Designing a minibinder against an SMI1/KNR4 family protein

The target was an SMI1/KNR4 family protein from Gammaproteobacteria.

Target sequence: MDTTKLSDTKLAALSAAHPTLPSEYFAYLRDVGWGEAVSGRMIYSGPVAPQDVYGATFSRTDIVLLGDDLQGYCFGYDRTASAYGETTPSGDWQAWPADKGLRHHVGA

Starting binder sequence: LKRLKRQLKILKKAYGPDEPRVIIRALKRLVKIYVEGSPENTGEVLEVSRRVKDDDDSEEAAEELMKALEKYIKENEN

Modelled complex:
């Protein structure tokens, strides 16, 4: 695990820019940080638009990406469904079971 | 090779520019995942990856490793 905690200034900016993301995500960035999590999954320093990864043909505007496994699977958050999930290498979204949070899936 | 290109694209957009150490560690992991074990055109990128220390925090080292991976991708696309 090799992570860098976000400063209060950067967290405030992210929270203001992304009001529909869960407080758990911002707490993770504050308390654990971005970078290489215990599971080997990478946590981005902030949310990434799926269009930046999969191109303009990615039609979902309610999904943001929060990290990936360096092997073609990204994970993120669906702001409409209020659920974490993952994208396949082709960009197909699948929600994770609602009974587990971000820290469980990244092994923090 | 498509996945490696995507991973470099993500790295450039997703990781904070002020922490070269995290960038270097991610790049070294990409070399391990996608280049180690490949039969072709691996010498330069493997040499750079081994030379750059795991705890290196130099912007220059991050740039050098990034460029080596980009060259590897270009050489192996054709």
């Amino acid at each position: 695990m090799d992570t860098t905690k976000l400063s209060d200034t950067k967290l405030a900016a992210l929270s203001a820019a992304h009001p529909t993301l869960p407080s758990e995500y911002f707490a993770y960035l504050r308390d654990v940080g971005w970078g290489e999590a215990v599971s080997g999954r990478m946590i981005y320093s902030g949310p990434v638009a799926p269009q930046d990864v999969y191109g303009a043909t990615f039609s979902r505007t309610d999904i943001v990406l929060l990290g990936d496994d360096l092997q073609g699977y990204c994970f993120g958050y669906d702001r409409t469904a209020s659920a974490y999930g993952e994208t396949t290498p082709s960009g197909d979204w699948q929600a994770w079971p609602a009974d587990k949070g971000l820290r469980h899936h990244v092994g923090a | 090779l498509k996945r490696l290109k995507r991973q470099l694209k993500i790295l450039k957009k997703a990781y904070g520019p002020d922490e070269p150490r995290v960038i270097i560690r991610a790049l070294k992991r990409l070399v391990k995942i996608y280049v180690e074990g490949s039969p072709e055109n691996t010498g330069e990128v493997l040499e750079v990856s081994r030379r750059v220390k795991d705890d290196d925090d130099s912007e220059e080292a991050a740039e050098e490793l990034m460029k080596a991976l980009e060259k590897y991708i270009k050489e192996n696309e054709n």

All structures and binding effects described here were computed, not measured.

The first design put isoleucine in place of Lys13, in the binder's first helix, and the predicted effect was positive. Lysine had rested against the target's Asp52, while isoleucine touched both Asp52 and Val48. A nonpolar side chain probably suited this spot better than a flexible, charged one. This design became the parent, the best so far and the base for further changes.

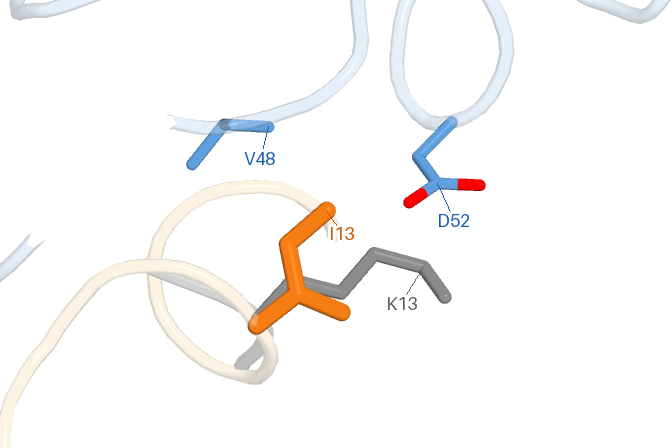
Isoleucine in place of Lys13 beside Val48 and Asp52, with the old side chain gray, the new one orange and target residues blue. Here and below, any dashes link polar atoms that lie close in one sampled model; the description keeps to bonds found in a majority of the models.

Valine in place of Ala14, at the end of the first helix, came with lysine in place of Arg25, in the second. The predicted effect was negative. Valine still touched the target's Tyr44 but lost alanine's backbone-to-backbone hydrogen bond with Ser45, and the binder's neighboring Tyr15 let go of the target's Trp34, Met42 and Tyr44. Lysine kept the salt bridge to the target's Glu36 and added one to Asp2, apparently too little to compensate.

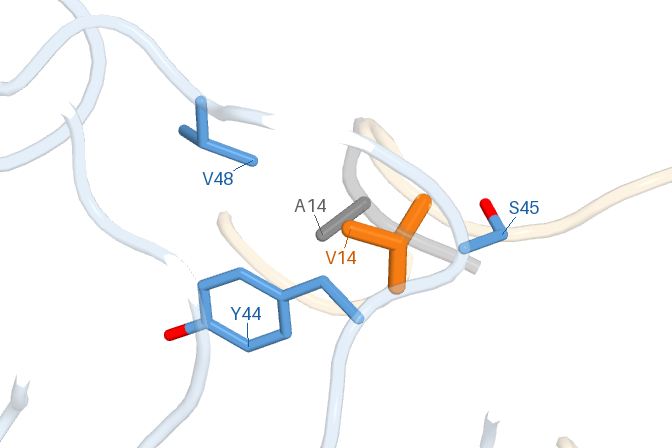
Valine in place of Ala14, with the target's Tyr44, Ser45 and Val48.

Leucine in place of Ile10 in the first helix, with phenylalanine in place of Val22 in the second, had a negative predicted effect. Leucine kept the same target partners, Tyr44 and Val53. Valine had touched only the target's Trp34, whereas phenylalanine also reached Asp2, Thr3, Thr4 and Gly35. However, the binder's Ala14 and Gly16 each lost a backbone hydrogen bond to the target's Ser45. The large ring may have nudged the binder out of position, though leucine could also have contributed.

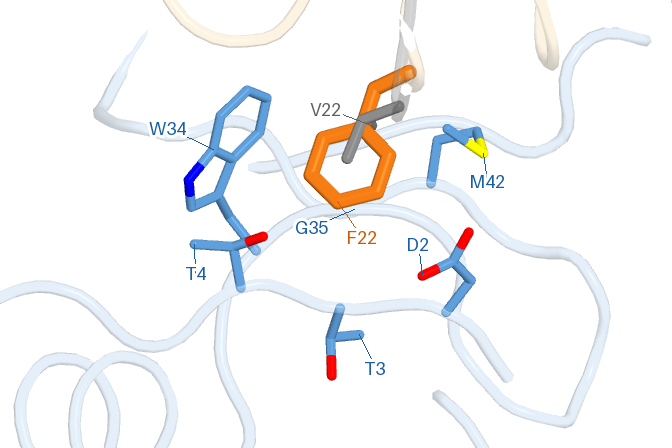
Phenylalanine in place of Val22, with the target's Asp2, Thr3, Thr4, Trp34 and Gly35.

Another design combined valine in place of Ala14 with threonine in place of Arg21, in the second helix. Its predicted effect was negative. Arginine had formed a salt bridge with the target's Asp2 and a hydrogen bond with Thr4, but the short, neutral threonine only grazed Asp2. Valine again lost a bond to the target's Ser45, and the binder's Tyr15 again lost its three partners, although its Ile23 picked up the target's Trp34.

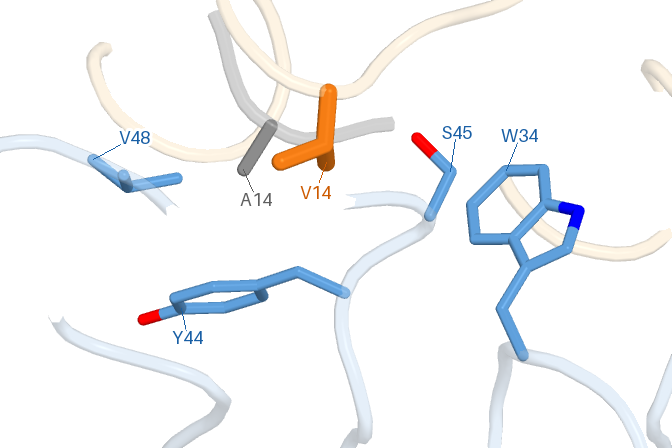
Valine in place of Ala14, with the target's Trp34, Tyr44, Ser45 and Val48.

With glutamate in place of Arg29 and isoleucine in place of Tyr34, both in the second helix, the predicted effect was strongly negative. The binder could no longer be placed reliably on the target. Arginine had paired with the target's Glu36, hydrogen-bonded to the Gly40 backbone and leaned on Leu70, whose backbone bonded to the tyrosine. Putting a negative charge near Glu36 was a plausible cause, but the two changes could not be separated.

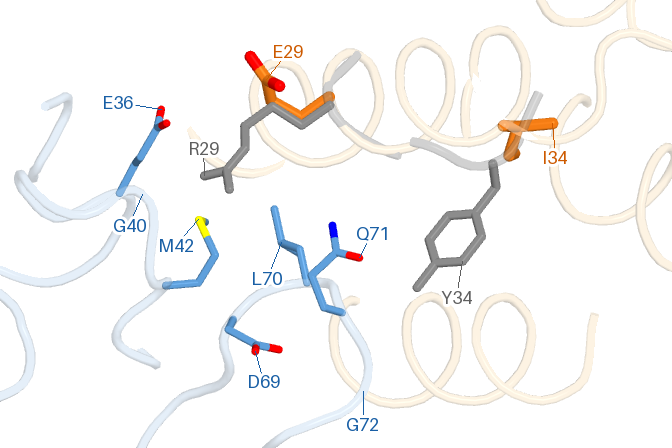
Glutamate in place of Arg29 and isoleucine in place of Tyr34, with the target's Glu36, Gly40, Leu70 and nearby residues.

Isoleucine in place of Tyr15, in the loop between the helices, and histidine in place of Arg25 gave a large negative predicted effect. Tyrosine had spanned the target's Trp34, Met42 and Tyr44, while isoleucine reached only Trp34, suggesting that this patch needed a broad ring. Histidine touched the target's Asp2 and traded the Glu36 salt bridge for a hydrogen bond. The binder's loop also lost its contacts from Gly16 to the target's Ser45 and from Glu19 to Thr4.

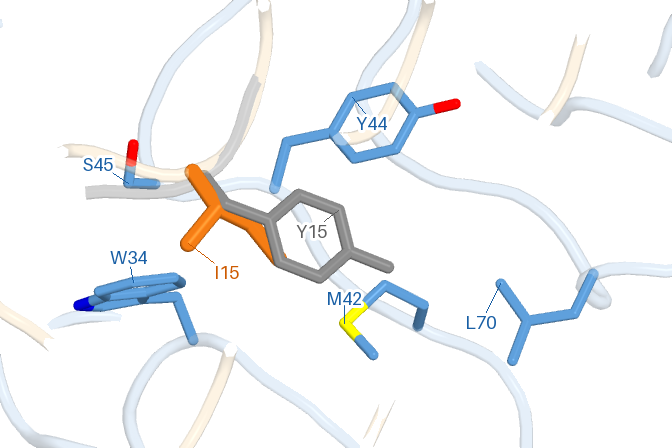
Isoleucine in place of Tyr15, with the target's Trp34, Met42 and Tyr44.

Tyrosine in place of Ala14, on its own, was strongly negative in the prediction. The ring lay against the target's Val48 and Asp52, giving up alanine's contact with Tyr44 and both hydrogen bonds to Ser45. The binder's Gly16 lost its bond to Ser45 too. There was apparently no room for a large side chain where the two backbones met.

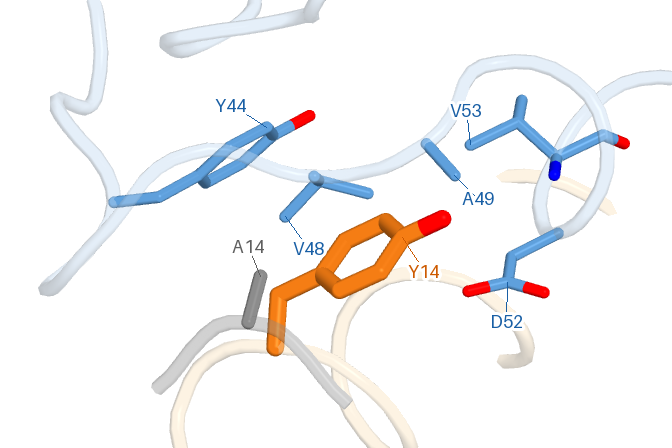
Tyrosine in place of Ala14, with the target's Tyr44, Val48, Asp52 and Val53.

Isoleucine in place of Val22 was paired with lysine in place of Arg25, for a positive predicted effect. Isoleucine extended valine's contact with the target's Trp34 to Thr3 and Gly35, perhaps filling the space more comfortably than phenylalanine had. Lysine formed salt bridges with the target's Asp2 and Glu36, where the parent's arginine had bridged only to Glu36. Either change could have helped, and both were carried into the new parent.

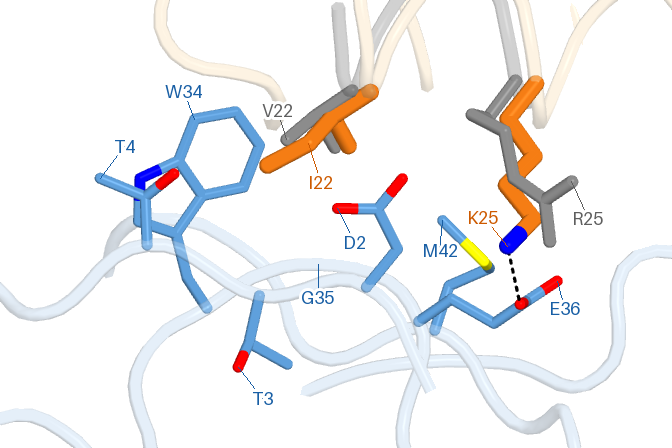
Isoleucine in place of Val22 and lysine in place of Arg25, with the target's Asp2, Thr3, Trp34, Gly35 and Glu36.

The predicted effect of glutamine in place of Arg3, in the first helix, together with alanine in place of Arg29, was negative. Glutamine touched the target's Gln71 and Gly72 but lacked arginine's hydrogen bond to the Gln71 backbone and its contact with Pro89. Alanine lost the links to the target's Glu36 and Gly40 and merely brushed Leu70, from which the binder's Ile33 also withdrew. These losses probably outweighed a new bond from the binder's Arg6 to the target's Val53 backbone.

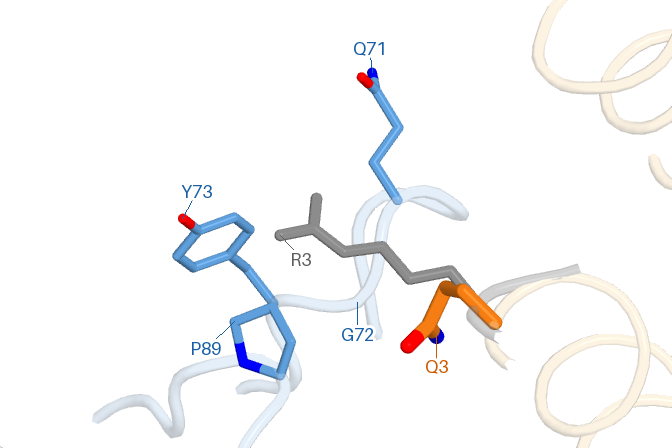
Glutamine in place of Arg3, with the target's Gln71, Gly72, Tyr73 and Pro89.

Phenylalanine in place of the loop residue Glu19, along with leucine in place of Arg29, proved strongly negative in the prediction. Phenylalanine stayed against the target's Thr4 and Trp34 but lost the hydrogen bond to Thr4. Leucine retained only the target's Leu70, having no polar tip for Glu36 or Gly40. The binder's Gly16 and Ile22 also parted from the target's Ser45 and Thr3, respectively.

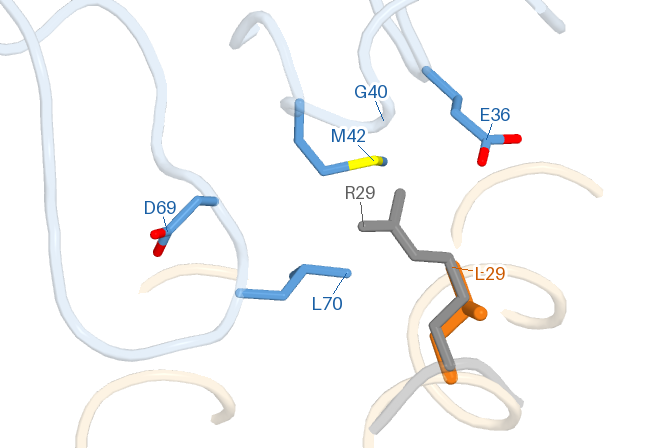
Leucine in place of Arg29, with the target's Glu36, Gly40 and Leu70.

Aspartate in place of Ile13 had a large negative predicted effect. Isoleucine had touched the target's Val48 and Asp52, but aspartate made no lasting contact, plausibly because Asp52 repelled it. Elsewhere, the binder's Glu19 lost its hydrogen bond to the target's Thr4, and its Asp18 gained a salt bridge to the target's Lys10.

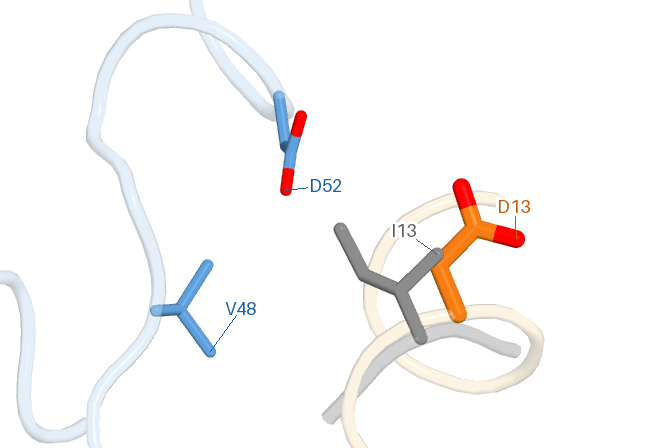
Aspartate in place of Ile13, with the target's Val48 and Asp52.

For lysine in place of Gln7, in the first helix, and methionine in place of Arg29, the predicted effect was strongly negative. Both original residues had touched the target's Leu70, and with them replaced no dependable binding arrangement emerged. Methionine could not have reproduced arginine's salt bridge to the target's Glu36, though the lysine may have done harm as well.

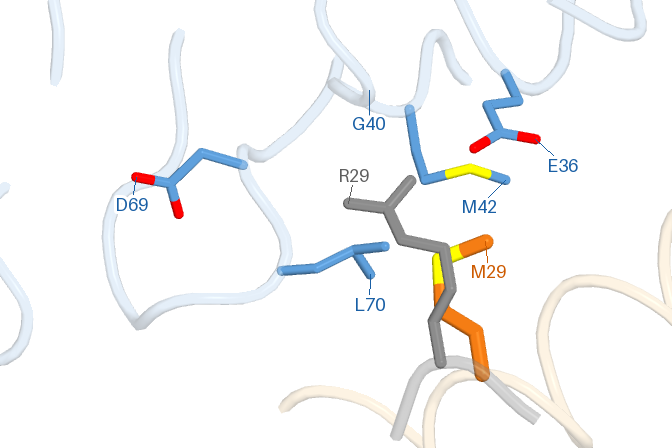
Methionine in place of Arg29, with the target's Glu36, Gly40 and Leu70.

Two loop changes, aspartate in place of Gly16 and valine in place of Glu19, had a positive predicted effect. Aspartate preserved glycine's backbone hydrogen bond to the target's Ser45 while adding a salt bridge with Lys10 and contact with Trp34. Valine gave up a hydrogen bond to the target's Thr4 but stayed against Thr4 and Trp34, and the binder's Arg21 gained a bond to the target's Thr3 backbone. The loop seemed to gain a better match of charge and shape, and this pair went into the parent.

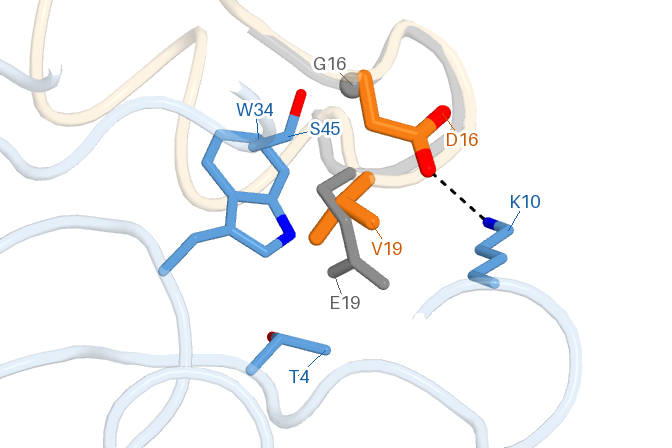
Aspartate in place of Gly16 and valine in place of Glu19, with the target's Thr4, Lys10, Trp34 and Ser45.

Leucine in place of Ile13 was neutral in the prediction. In this parent isoleucine touched only the target's Asp52, and leucine did the same. The position appeared to accept either nonpolar shape, and isoleucine stayed.

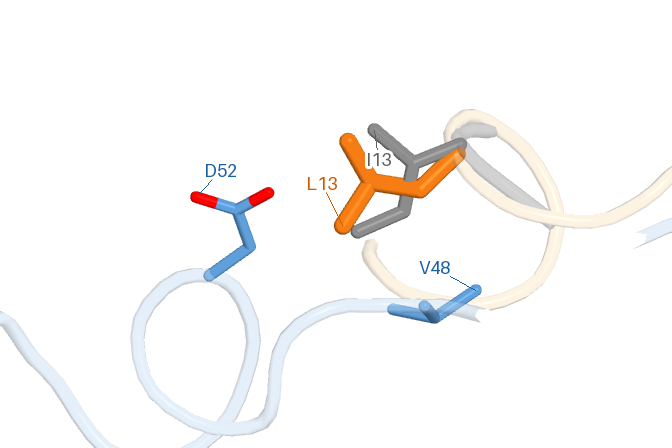
Leucine in place of Ile13, with the target's Val48 and Asp52.

Valine in place of Ala14, this time alone, gave a negative predicted effect. Once more the backbone-to-backbone bond with the target's Ser45 vanished, along with all three contacts of the binder's Tyr15. The binder's Leu11 and Ile23 reached the target's Met42 and Trp34, respectively, without making up the loss. Valine was thus enough to cause the disruption seen earlier, probably by crowding a tight junction.

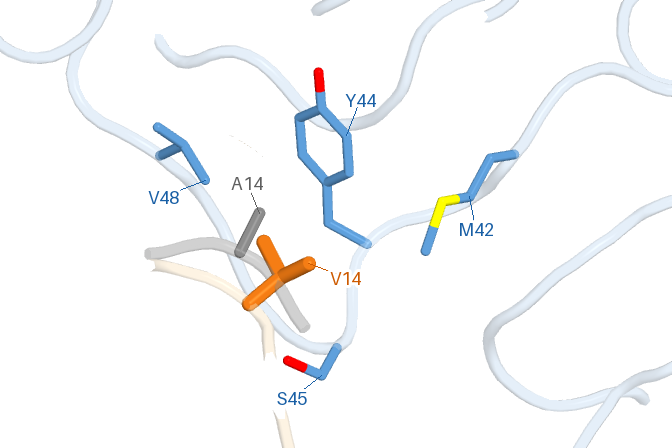
Valine in place of Ala14, with the target's Met42, Tyr44, Ser45 and Val48.

Arginine in place of Lys9 in the first helix, with glutamate in place of Tyr34, left predicted binding about the same. Arginine kept the hydrogen bond to the target's Asp52 backbone and added one to Val53, while glutamate lost tyrosine's bond to Leu70 and found no stable partner. The binder's Arg3 shifted its side-chain packing from the target's Pro89 to Gln71, and its Ala26 reached Leu70. Gains and losses may have cancelled, and the parent was retained.

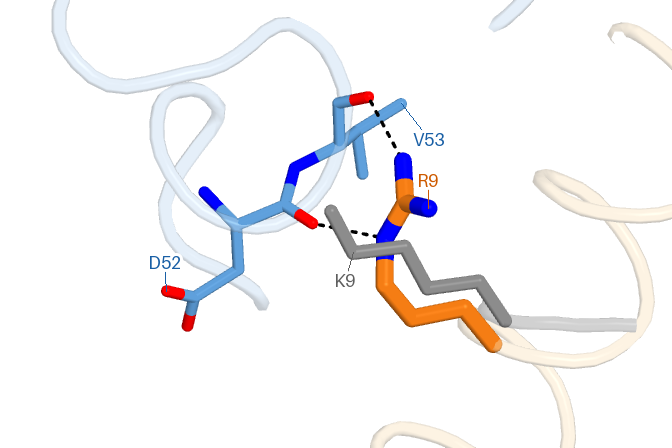
Arginine in place of Lys9, with the target's Asp52 and Val53.

The best design overall carried Ile13, Asp16, Val19, Ile22 and Lys25. Its predicted binding was far better than that of the starting binder, with a confidently modelled interface.

Final binder sequence: LKRLKRQLKILKIAYDPDVPRIIIKALKRLVKIYVEGSPENTGEVLEVSRRVKDDDDSEEAAEELMKALEKYIKENEN

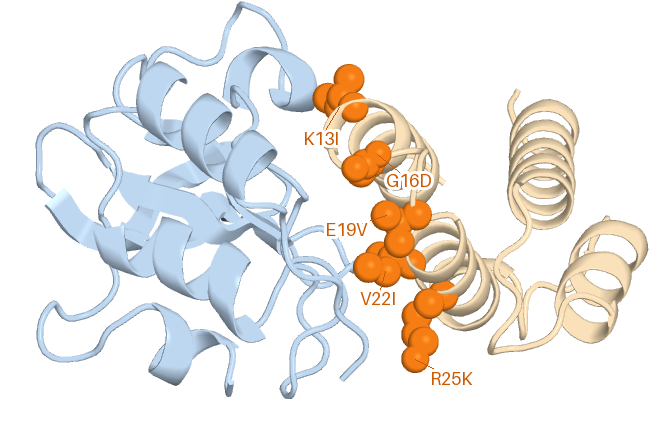
The final complex, with the target pale blue, the binder pale orange and the side chains that differ from the start as orange spheres.

The predictions favored a binder whose first helix and loop fit closely against the target's Trp34, Met42, Tyr44 and Ser45. That meant a small alanine at binder position 14, an aromatic tyrosine at 15 and backbone hydrogen bonds to Ser45. Position 13 suited isoleucine or leucine. Moderately sized nonpolar residues at 19 and 22 sat against the target's Trp34, and aspartate at 16 met its Lys10, though these three changes were only tested in pairs.

Along the second helix, the predictions favored positive side chains at 21, 25 and 29, facing the target's Asp2 and Glu36. Every design that replaced the binder's Arg29 fared worse, although each carried a second change, while its Tyr34 appeared less essential. The clearest things to avoid were extra bulk at 14 and a negative charge at 13, with weaker evidence against large rings at 19 and 22. Extra contacts brought no predicted gain when the bonds to the target's Ser45 were lost.